# An antibody Fv against a helical surface of a Campylobacter histidine kinase

The surface that the antibody covered on its target, a Campylobacter histidine kinase (possibly a single domain of it), was mostly helical, with small contributions from loops. It mixed lysine and arginine with acidic residues, threonines and exposed tyrosines.

Target sequence: MDKKEIAKIIKKDITTLYNWEKRNPELYKAVYEYFNGIQLTEDEKKIIELFNKLNNKEKEYYVSEITARILKKEIDK

Starting Fv: VH: EVQLVQSGAEVKKPGESLKISCKGSGYTSDHHYVGWVRQMPGKGLEWMGDIHPEDSEIYYSEKFKVQVTISADKSISTAYLQWSSLKASDTAMYYCARVSEENLTALSYWGQGTLVTVSS VL: DIVMTQTPLSLSVTPGQPASISCRSSQSLLDLDGKLLLHWYLQKPGQSPQLLIYEASKRAEGVPDRFSGSGSGTDFTLKISRVEAEDVGVYYCMQDRYTPTTFGQGTKVEIK

Co-folded model of the target and the binder:
């Protein structure tokens, strides 16, 4: 859903939405996400897709392993 | 047929006030922003600020925020740029411009310019 | 403020030859709808600026097809495939992705 469609729904001039995005970006981001959902990178989408194929035990395992790898990286700095 | 017609050239002295105008016509909608752009002699273009007449929202470049006042009268489709006390450094060409319905961030329509000369 | 850097600042071209003007922004000009909010203007001698290209690559109404624009993120190019005498003037890029709106310094195009 783009600015044109959002503007029609909230009954605002579309130039108002352009100015929100450039001058009050957190306001416009909140409006955009209300209509479109939170914007994720392709890597983030892929991770969520893969994670959702796991059962609950597998999810717990990989969260623990990722956490451990991140902590190891901080130690090895 | 969208037209922006600006008020005529001005010759002023430092310390004088001035209000210049930009009258629009030929719009299918009057809700679009009108911007002001300064061009000092021999220099490039500088955005000064804009106004959305329907909402009376005004935005200024920080450089111009205390230097000028932007206003509009929606009933006559006119935007204004005003100085309370002109300086010689205000000598410049001043353009008004607005977006079109097809490209809502590009300044598609420009007035002819108002030359303001401030000298003692 | 978003800095818009144009290169070259001056360009002298033989009639009928191509010309290319670069514009670089200090931040990406992409909006959430995937539009590039970068526009090109020509100010002919003694005239108001006129819109040539909007959203990086779209020609404004009445602009000849020898003018083309391209770019991504922070790097933008205006090309004139065959420069004509009427193309003389100063070319500006402008961003309207962030407040304040900012212009490049301008590129003066002359005929040699």
């Amino acid at each position: 859903m783009d600015k044109k469609e959002i503007a029609k729904i909230i009954k605002k001039d579309i130039t108002t939405l352009y100015n929100w995005e450039k001058r009050n970006p957190e306001l416009y981001k909140a409006v955009y996400e209300y209509f479109n959902g939170i914007q994720l990178t392709e890597d983030e989408k892929k991770i969520i897709e893969l994670f959702n194929k796991l059962n609950n035990k597998e999810k717990e395992y990989y969260v623990s392993e990722i956490t451990a790898r991140i902590l190891k990286k901080e130690i090895d700095k | 047929e969208v037209q922006l017609v600006q008020s005529g050239a001005e010759v002023k002295k430092p310390g004088e006030s001035l209000k210049i105008s930009c009258k629009g016509s030929g719009y299918t909608s009057d809700h679009h922003y009108v911007g002001w752009v300064r061009q000092m002699p021999g220099k490039g273009l500088e955005w000064m600020g804009d106004i959305h007449p329907e909402d009376s929202e005004i935005y200024y470049s920080e450089k111009f925020k205390v230097q000028v006042t932007i206003s509009a009268d929606k009933s006559i489709s006119t935007a204004y740029l005003q100085w309370s006390s002109l300086k010689a450094s205000d000598t410049a060409m001043y353009y008004c411009a607005r977006v079109s319905e097809e490209n809502l961030t590009a300044l598609s329509y420009w007035g002819q310019g108002t030359l303001v000369t401030v000298s003692s | 403020d978003i800095v818009m850097t144009q290169t070259p600042l001056s360009l002298s071209v033989t009639p009928g030859q191509p010309a290319s003007i670069s514009c670089r922004s200090s931040q990406s000009l992409l909006d959430l709808d995937g539009k590039l909010l970068l526009h090109w203007y020509l100010q002919k001698p003694g005239q108001s600026p006129q819109l040539l290209i909007y959203e990086a690559s779209k020609r404004a109404e009445g602009v000849p097809d020898r003018f083309s624009g391209s770019g991504s993120g922070t790097d933008f190019t205006l090309k004139i495939s065959r420069v004509e005498a009427e193309d003389v003037g100063v070319y500006y890029c402008m961003q309207d992705r962030y407040t304040p709106t900012t212009f490049g310094q301008g590129t003066k195009v002359e005929i040699k």

All structures, and all gains, losses or ties in binding, were computed rather than measured. Numbering runs sequentially along each chain and follows no antibody scheme. Antibody residues are marked VH or VL, and unmarked residues belong to the target. Each mutant was made from, and compared with, the best design so far, initially the starting Fv.

## The VH loops and the region around Arg23

The mutant VH I58T/V99T/E102K left computed binding about the same. Of the original residues, only VH Val99 grazed the target, at Thr15, and none of the new ones made a lasting contact. VH Leu104 lost its packing against Thr15, apparently at little net cost. The replacements were not kept.

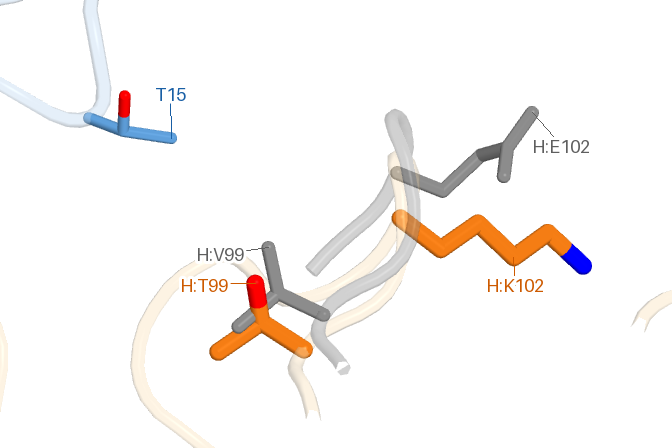
VH V99T/E102K near Thr15, with old side chains in gray, new ones in orange and target residues in blue. The close-ups each come from a single predicted structure, whose polar contacts are dashed; the text follows the consensus of the predictions, so the two can differ.

With VH V99T and VL T99V/T101P, computed binding went down. VL Thr99 had hydrogen-bonded to Arg23 and rested against it, while VL Thr101 had brushed Lys22. Valine resembles threonine in shape but lacks its hydroxyl, and proline restricts the backbone. Either might have mattered, but the mutant could not be placed reliably on the target.

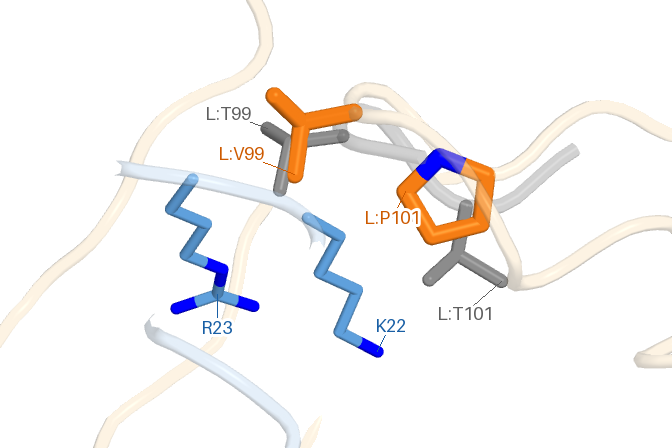
VL T99V/T101P beside Lys22 and Arg23.

Combining VH V99S with VL D33Y/T99V weakened the modelled interaction. VL Asp33 had lain against Asp2 and held Lys3 through both a salt bridge and a hydrogen bond to its backbone. Tyrosine removed that negative charge, and valine again removed the hydroxyl facing Arg23. The new contacts were uncertain, and the loss could not be assigned to any single replacement.

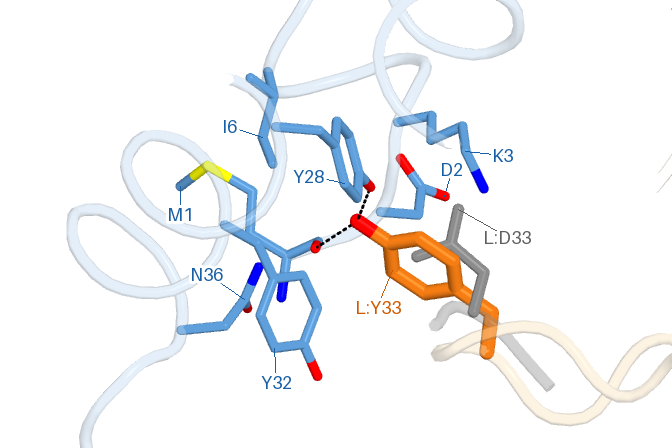
VL D33Y among target residues including Asp2, Lys3, Tyr28 and Tyr32.

VH H52N/V99M with VL T99D came out about level in the prediction. The new aspartate exchanged the threonine's hydrogen bond for salt bridges with Lys22 and Arg23, while both VH positions stayed marginal. Elsewhere, VL Asp33 gained a hydrogen bond to Tyr28, but VH Leu104 lost packing against Thr15 and Tyr18, as did VL Asp96 against Lys22. Gains and losses may have cancelled, and the starting design was retained.

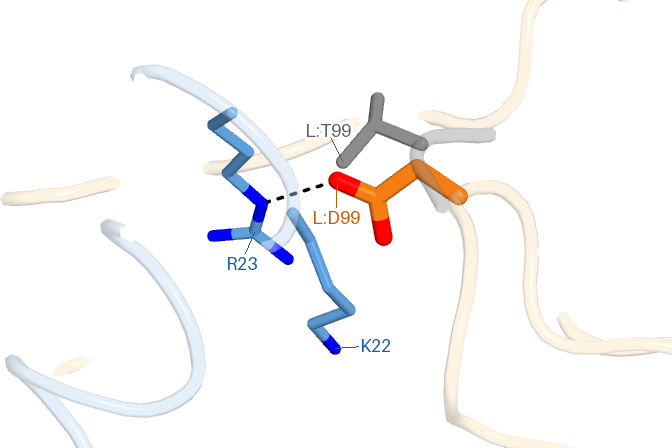
VL T99D beside Lys22 and Arg23.

VH H32Y/D50E/Y59R was predicted to diminish binding. VH Asp50 had formed a salt bridge with Arg23, and VH Tyr59 had leaned on the same residue, whereas VH His32 had no stable contact. No dependable arrangement emerged. An arginine near Arg23 could have been repelled, and the longer glutamate could have misaligned the salt bridge.

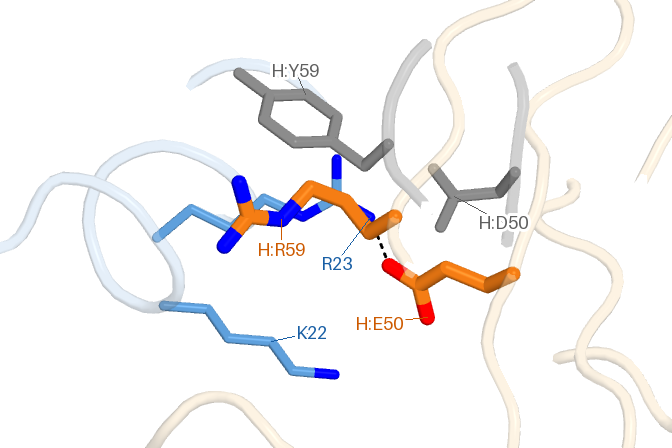
VH D50E/Y59R with Lys22 and Arg23.

## The VL loops over Lys3, Glu21 and Lys22

The single replacement VL R97G lowered computed binding. The arginine had packed against Glu21, paired with its charge and hydrogen-bonded to its backbone. Glycine offers no side chain and makes a loop more flexible, so lost contacts and a looser CDR-L3 were both plausible causes, although the mutant's position was unresolved.

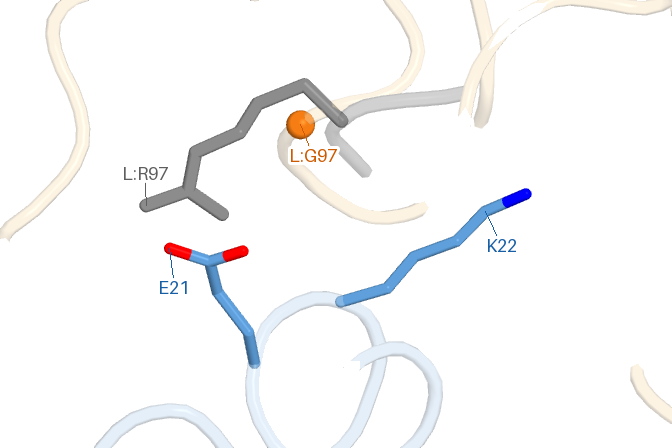
VL R97G next to Glu21 and Lys22.

VH D55K with VL D33Y/R97K came out behind in the prediction. VH Asp55 had only skimmed Thr16, but the VL residues had formed salt bridges with Lys3 and Glu21. Tyrosine cannot supply the charge for Lys3, and lysine keeps arginine's charge without its broad hydrogen-bonding group. With no trustworthy model of the complex, these remained possible explanations.

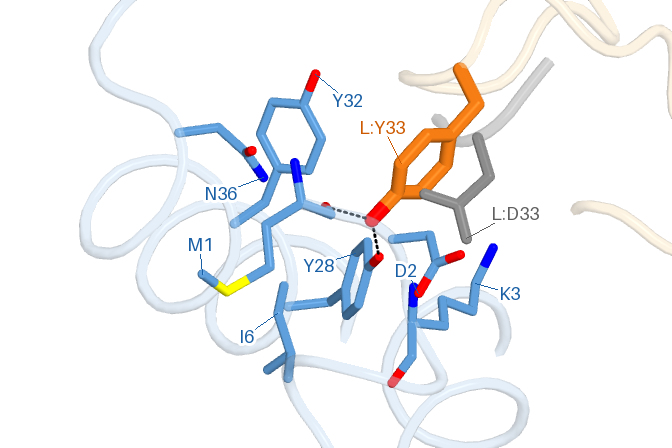
VL D33Y with nearby target residues, including Met1, Asp2 and Lys3.

For VH D50N with VL D33W/T99W, the modelled interaction became far weaker. The acidic partners of both Arg23 and Lys3 were removed, and bulky tryptophans took over from small polar residues. Lost charge pairing and crowding may have compounded each other, though the new contacts could not be established.

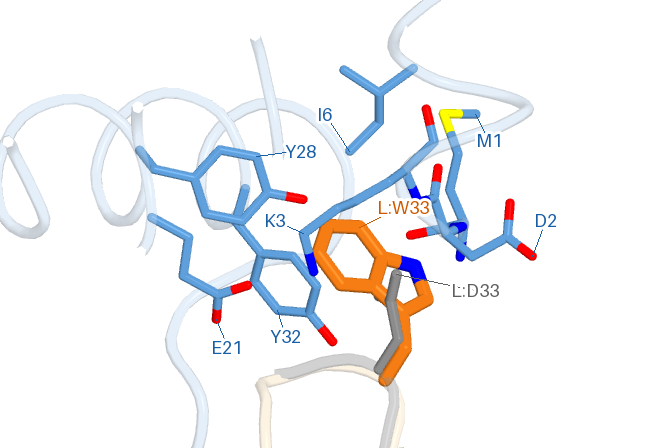
VL D33W laid onto the earlier design's pose, near Lys3, Glu21, Tyr28 and Tyr32 of the target.

VH H31Q with VL L37Y/D96E sent computed binding down. VL Leu37 had packed against Tyr18, VL Asp96 had formed a salt bridge with Lys22, and VH His31 had lightly touched Asp13 and Thr15. Both VL replacements were larger and may have fitted poorly, but the prediction gave no firm placement to confirm this.

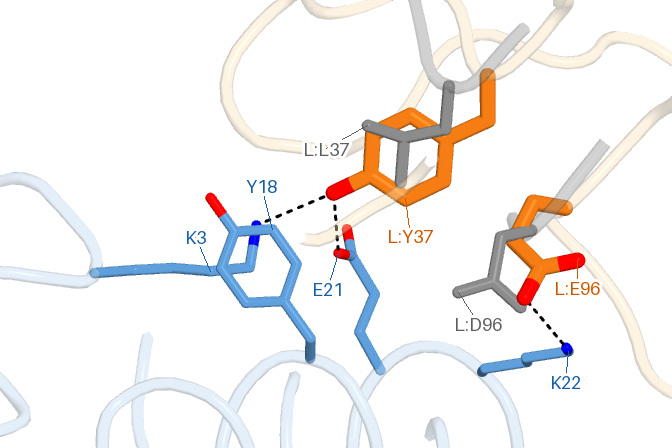
VL L37Y/D96E with Lys3, Tyr18, Glu21 and Lys22.

On its own, VL D33N was predicted to diminish binding. Asparagine is close to aspartate in size and can still hydrogen-bond, but it cannot form the salt bridge with Lys3. Although the resulting geometry was uncertain, this isolated change suggested that the negative charge mattered, consistent with the mutants that carried tyrosine or tryptophan here.

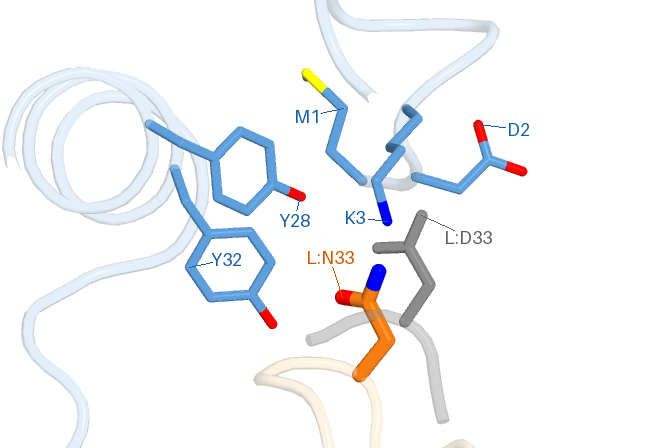
VL D33N beside the target's Met1, Asp2, Lys3, Tyr28 and Tyr32.

## Packing against Arg23 and the target's tyrosines

VH Y59E made little difference to computed binding and was not carried forward. Glutamate lay against Arg23 as tyrosine had, without forming a salt bridge. VH His52 gained packing against Thr15, and VH Glu54 came against Asp13, bringing like charges together. The aromatic ring therefore seemed dispensable in this background.

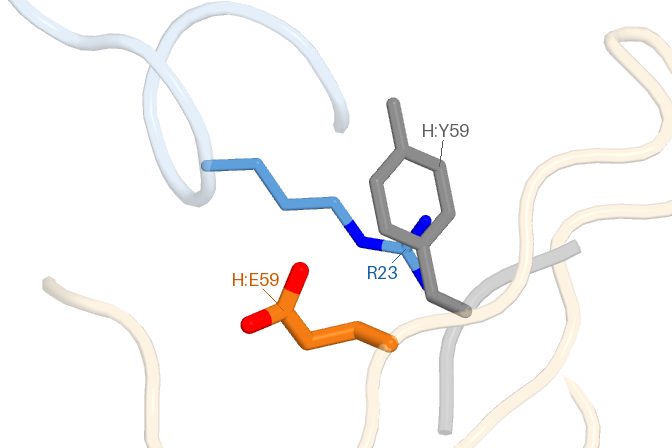
VH Y59E next to Arg23.

With VH T105V and VL L32V/T99Y, the modelled interaction got weaker. VH Thr105 had rested on Tyr18, and VL Leu32 had nestled against the target's Glu21, Tyr28 and Tyr32. The shorter valine may have reached that patch less well, while tyrosine may have crowded Arg23. The binding arrangement was too uncertain to distinguish these effects.

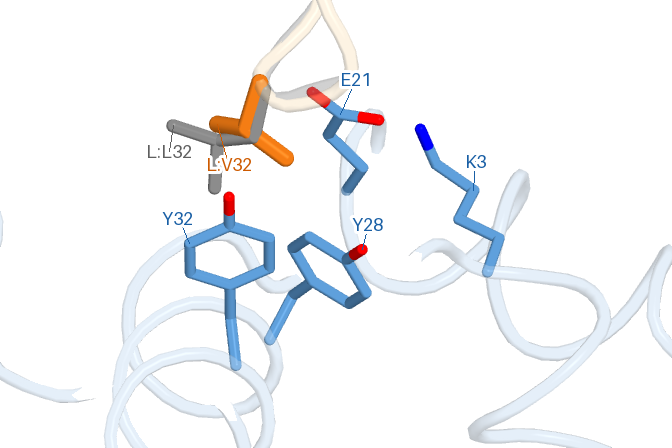
VL L32V with the target's Lys3, Glu21, Tyr28 and Tyr32.

VH D55N with VL D31L/R97K fell behind in the prediction. VL Asp31 had formed a salt bridge with Lys3 while lying near the like-charged Glu21. Leucine would remove attraction and repulsion alike, and the lysine might have held Glu21 less well than arginine did. VH Asp55 had been peripheral, and no reliable picture of the new contacts was obtained.

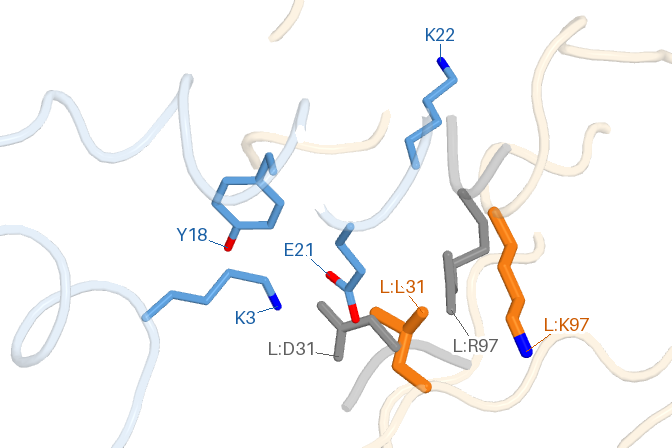
VL D31L/R97K among Lys3, Tyr18, Glu21 and Lys22.

The single replacement VL L32Y was predicted to boost binding. Tyrosine preserved the leucine's packing against the target's Glu21, Tyr28 and Tyr32 and extended it to Lys29. The backbone hydrogen bond to Glu21 remained, that to target Tyr32 was lost, and VL Asp33 gained packing against Lys3. The larger ring probably covered this partly aromatic patch more fully. This mutant became the best design so far.

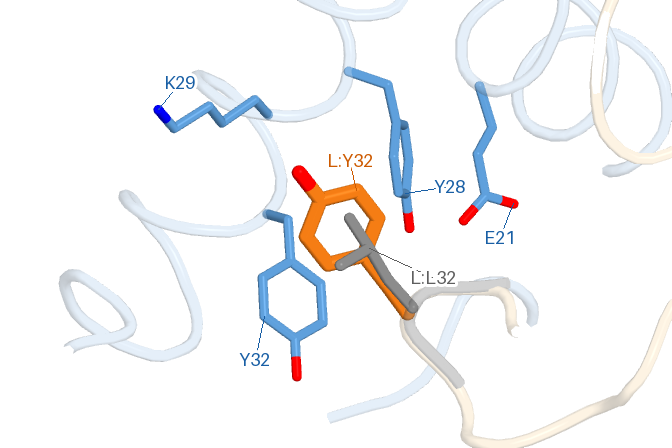
VL L32Y with the target's Glu21, Tyr28, Lys29 and Tyr32.

## The helical face from Thr15 to Arg23

When VH Y33P and VL L36N/T99D were added, computed binding went up. VH Tyr33 had by then only grazed Asn19, whereas proline packed against Thr15. VL Asp99 traded the threonine's hydrogen bonds with Lys22 and Arg23 for a salt bridge to Arg23, and VL position 36 made no lasting contact before or after.

Nearby, VH His32 settled against Thr15 and VH His52 engaged Asn19 and Arg23, although some VL packing against Lys3 and Lys22 was lost. Since VL T99D had also appeared in a mutant that came out level, its salt bridge could not be given sole credit. All three replacements were carried forward.

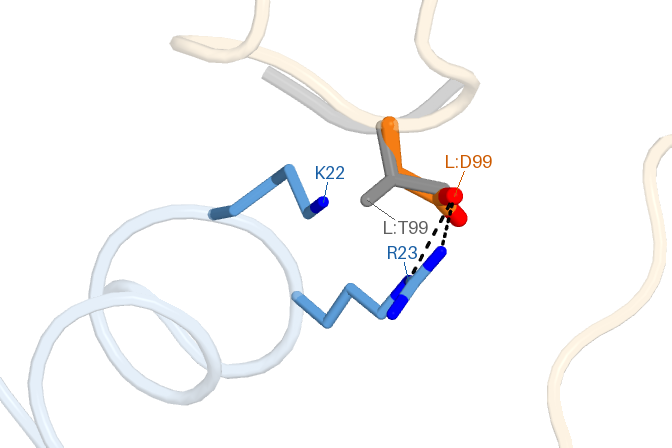
VL T99D with Lys22 and Arg23.

VH H32L/V99K with VL Y98H came out ahead in the prediction and became the best design so far. The replaced residues did not explain why: VH Leu32 touched Thr15 less than histidine had, VH Lys99 sat near the like-charged Lys22, and VL position 98 still only brushed Lys22.

The benefit may have been indirect. VH His52 now packed against Thr15 and hydrogen-bonded to its backbone, and VL Asp96 regained packing against Lys22. Against this, VH Pro33 lost its Thr15 packing, and hydrogen bonds from VH His52 to Arg23 and VH Glu54 to Thr16 disappeared.

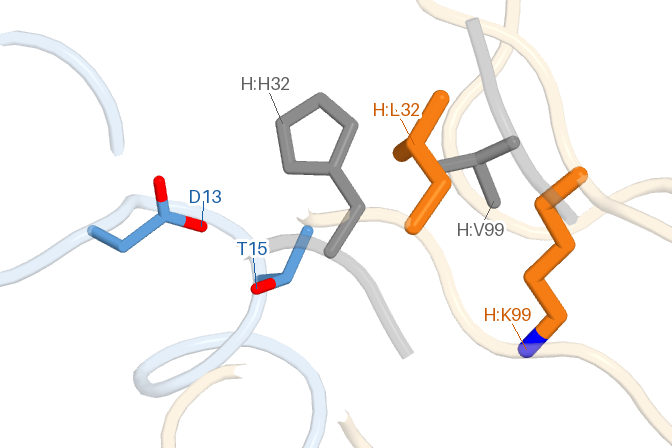
VH H32L/V99K near Asp13 and Thr15.

With VH Y59R and VL R97D/D99E, computed binding dropped sharply. VH Tyr59 had hydrogen-bonded to Asn19 and packed against it and Arg23, VL Arg97 had held Glu21, and VL Asp99 had paired with Arg23. The mutant could not be positioned with confidence, but arginine facing Arg23 and aspartate facing Glu21 suggested repulsion at both sites.

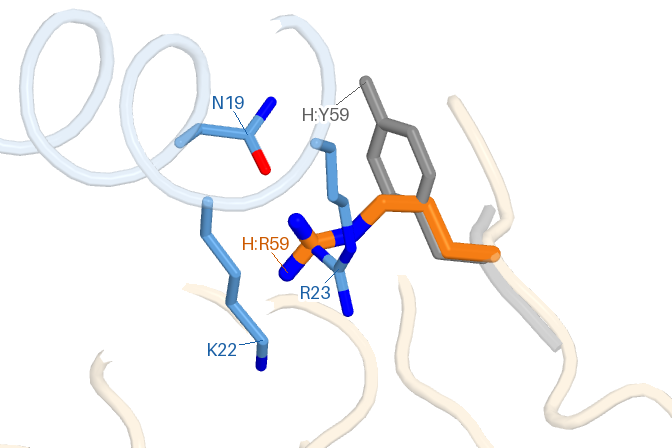
VH Y59R laid onto the earlier design's pose, with Asn19, Lys22 and Arg23.

VL D31H alone made the modelled interaction much weaker. Histidine hydrogen-bonded to Lys3 and Glu21 and packed against Tyr18 and Glu21, but the salt bridge to Lys3 was gone. VH His52 lost its hydrogen bond to Thr15 and VL Asp33 its packing against Asp2, while VH Pro33 regained Thr15 and VH Lys99 no longer lay close to Lys22. Charge pairing with Lys3 appeared to be worth more than the added contacts, despite the aspartate's proximity to Glu21.

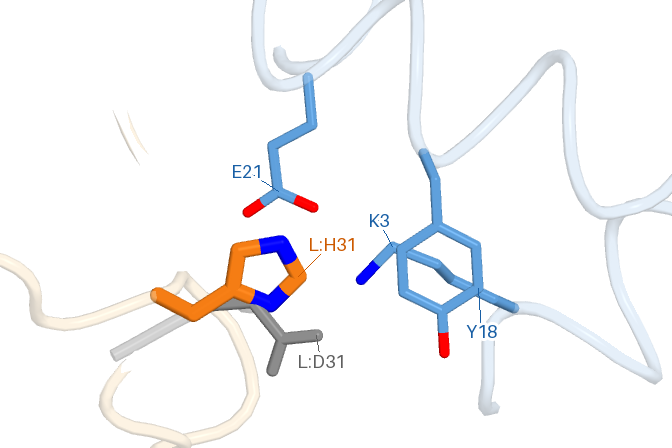
VL D31H with Lys3, Tyr18 and Glu21.

## The interface as a whole

The best design overall carried VH H32L/Y33P/V99K and VL L32Y/L36N/Y98H/T99D. It came out far ahead of the starting Fv in the prediction, and its interface was modelled with confidence.

Final design: VH: EVQLVQSGAEVKKPGESLKISCKGSGYTSDHLPVGWVRQMPGKGLEWMGDIHPEDSEIYYSEKFKVQVTISADKSISTAYLQWSSLKASDTAMYYCARKSEENLTALSYWGQGTLVTVSS VL: DIVMTQTPLSLSVTPGQPASISCRSSQSLLDYDGKNLLHWYLQKPGQSPQLLIYEASKRAEGVPDRFSGSGSGTDFTLKISRVEAEDVGVYYCMQDRHDPTTFGQGTKVEIK

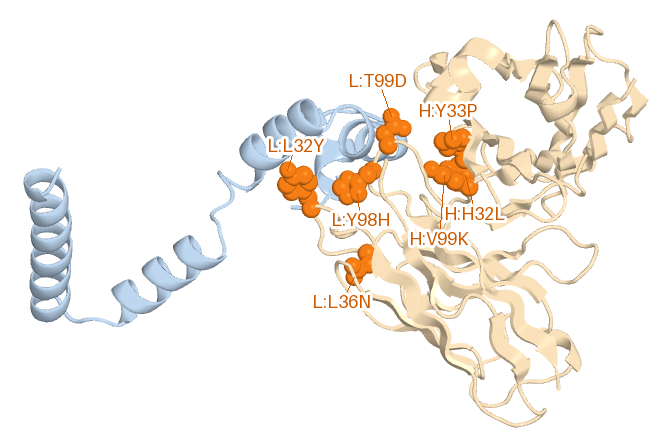
The whole final complex, with the target in pale blue, the binder in pale orange and side chains that differ from the start as orange spheres.

The predictions favored short acidic side chains opposite the target's basic residues: VL Asp31 and VL Asp33 at Lys3, VL Asp96 at Lys22, and VH Asp50 and VL Asp99 at Arg23. They also favored VL Arg97 against Glu21 and a tyrosine at VL position 32 across the target's Tyr28, Lys29 and Tyr32. Single replacements supported the choices at VL positions 31, 32, 33 and 97, whereas the others rested on contacts and combined mutants. VH His52 and VH Tyr59 covered Thr15, Asn19 and Arg23, with glutamate tolerated at the latter position in the starting background, and VH Leu104 and VH Thr105 packed against Tyr18.

The changes to avoid, according to the predictions, were neutralizing the aspartates at Lys3 and removing the arginine at Glu21. Less directly, the combined mutants argued against a positive charge at VH position 59, an acid at VL position 97, and hydrophobic or bulky aromatic residues at VL position 99.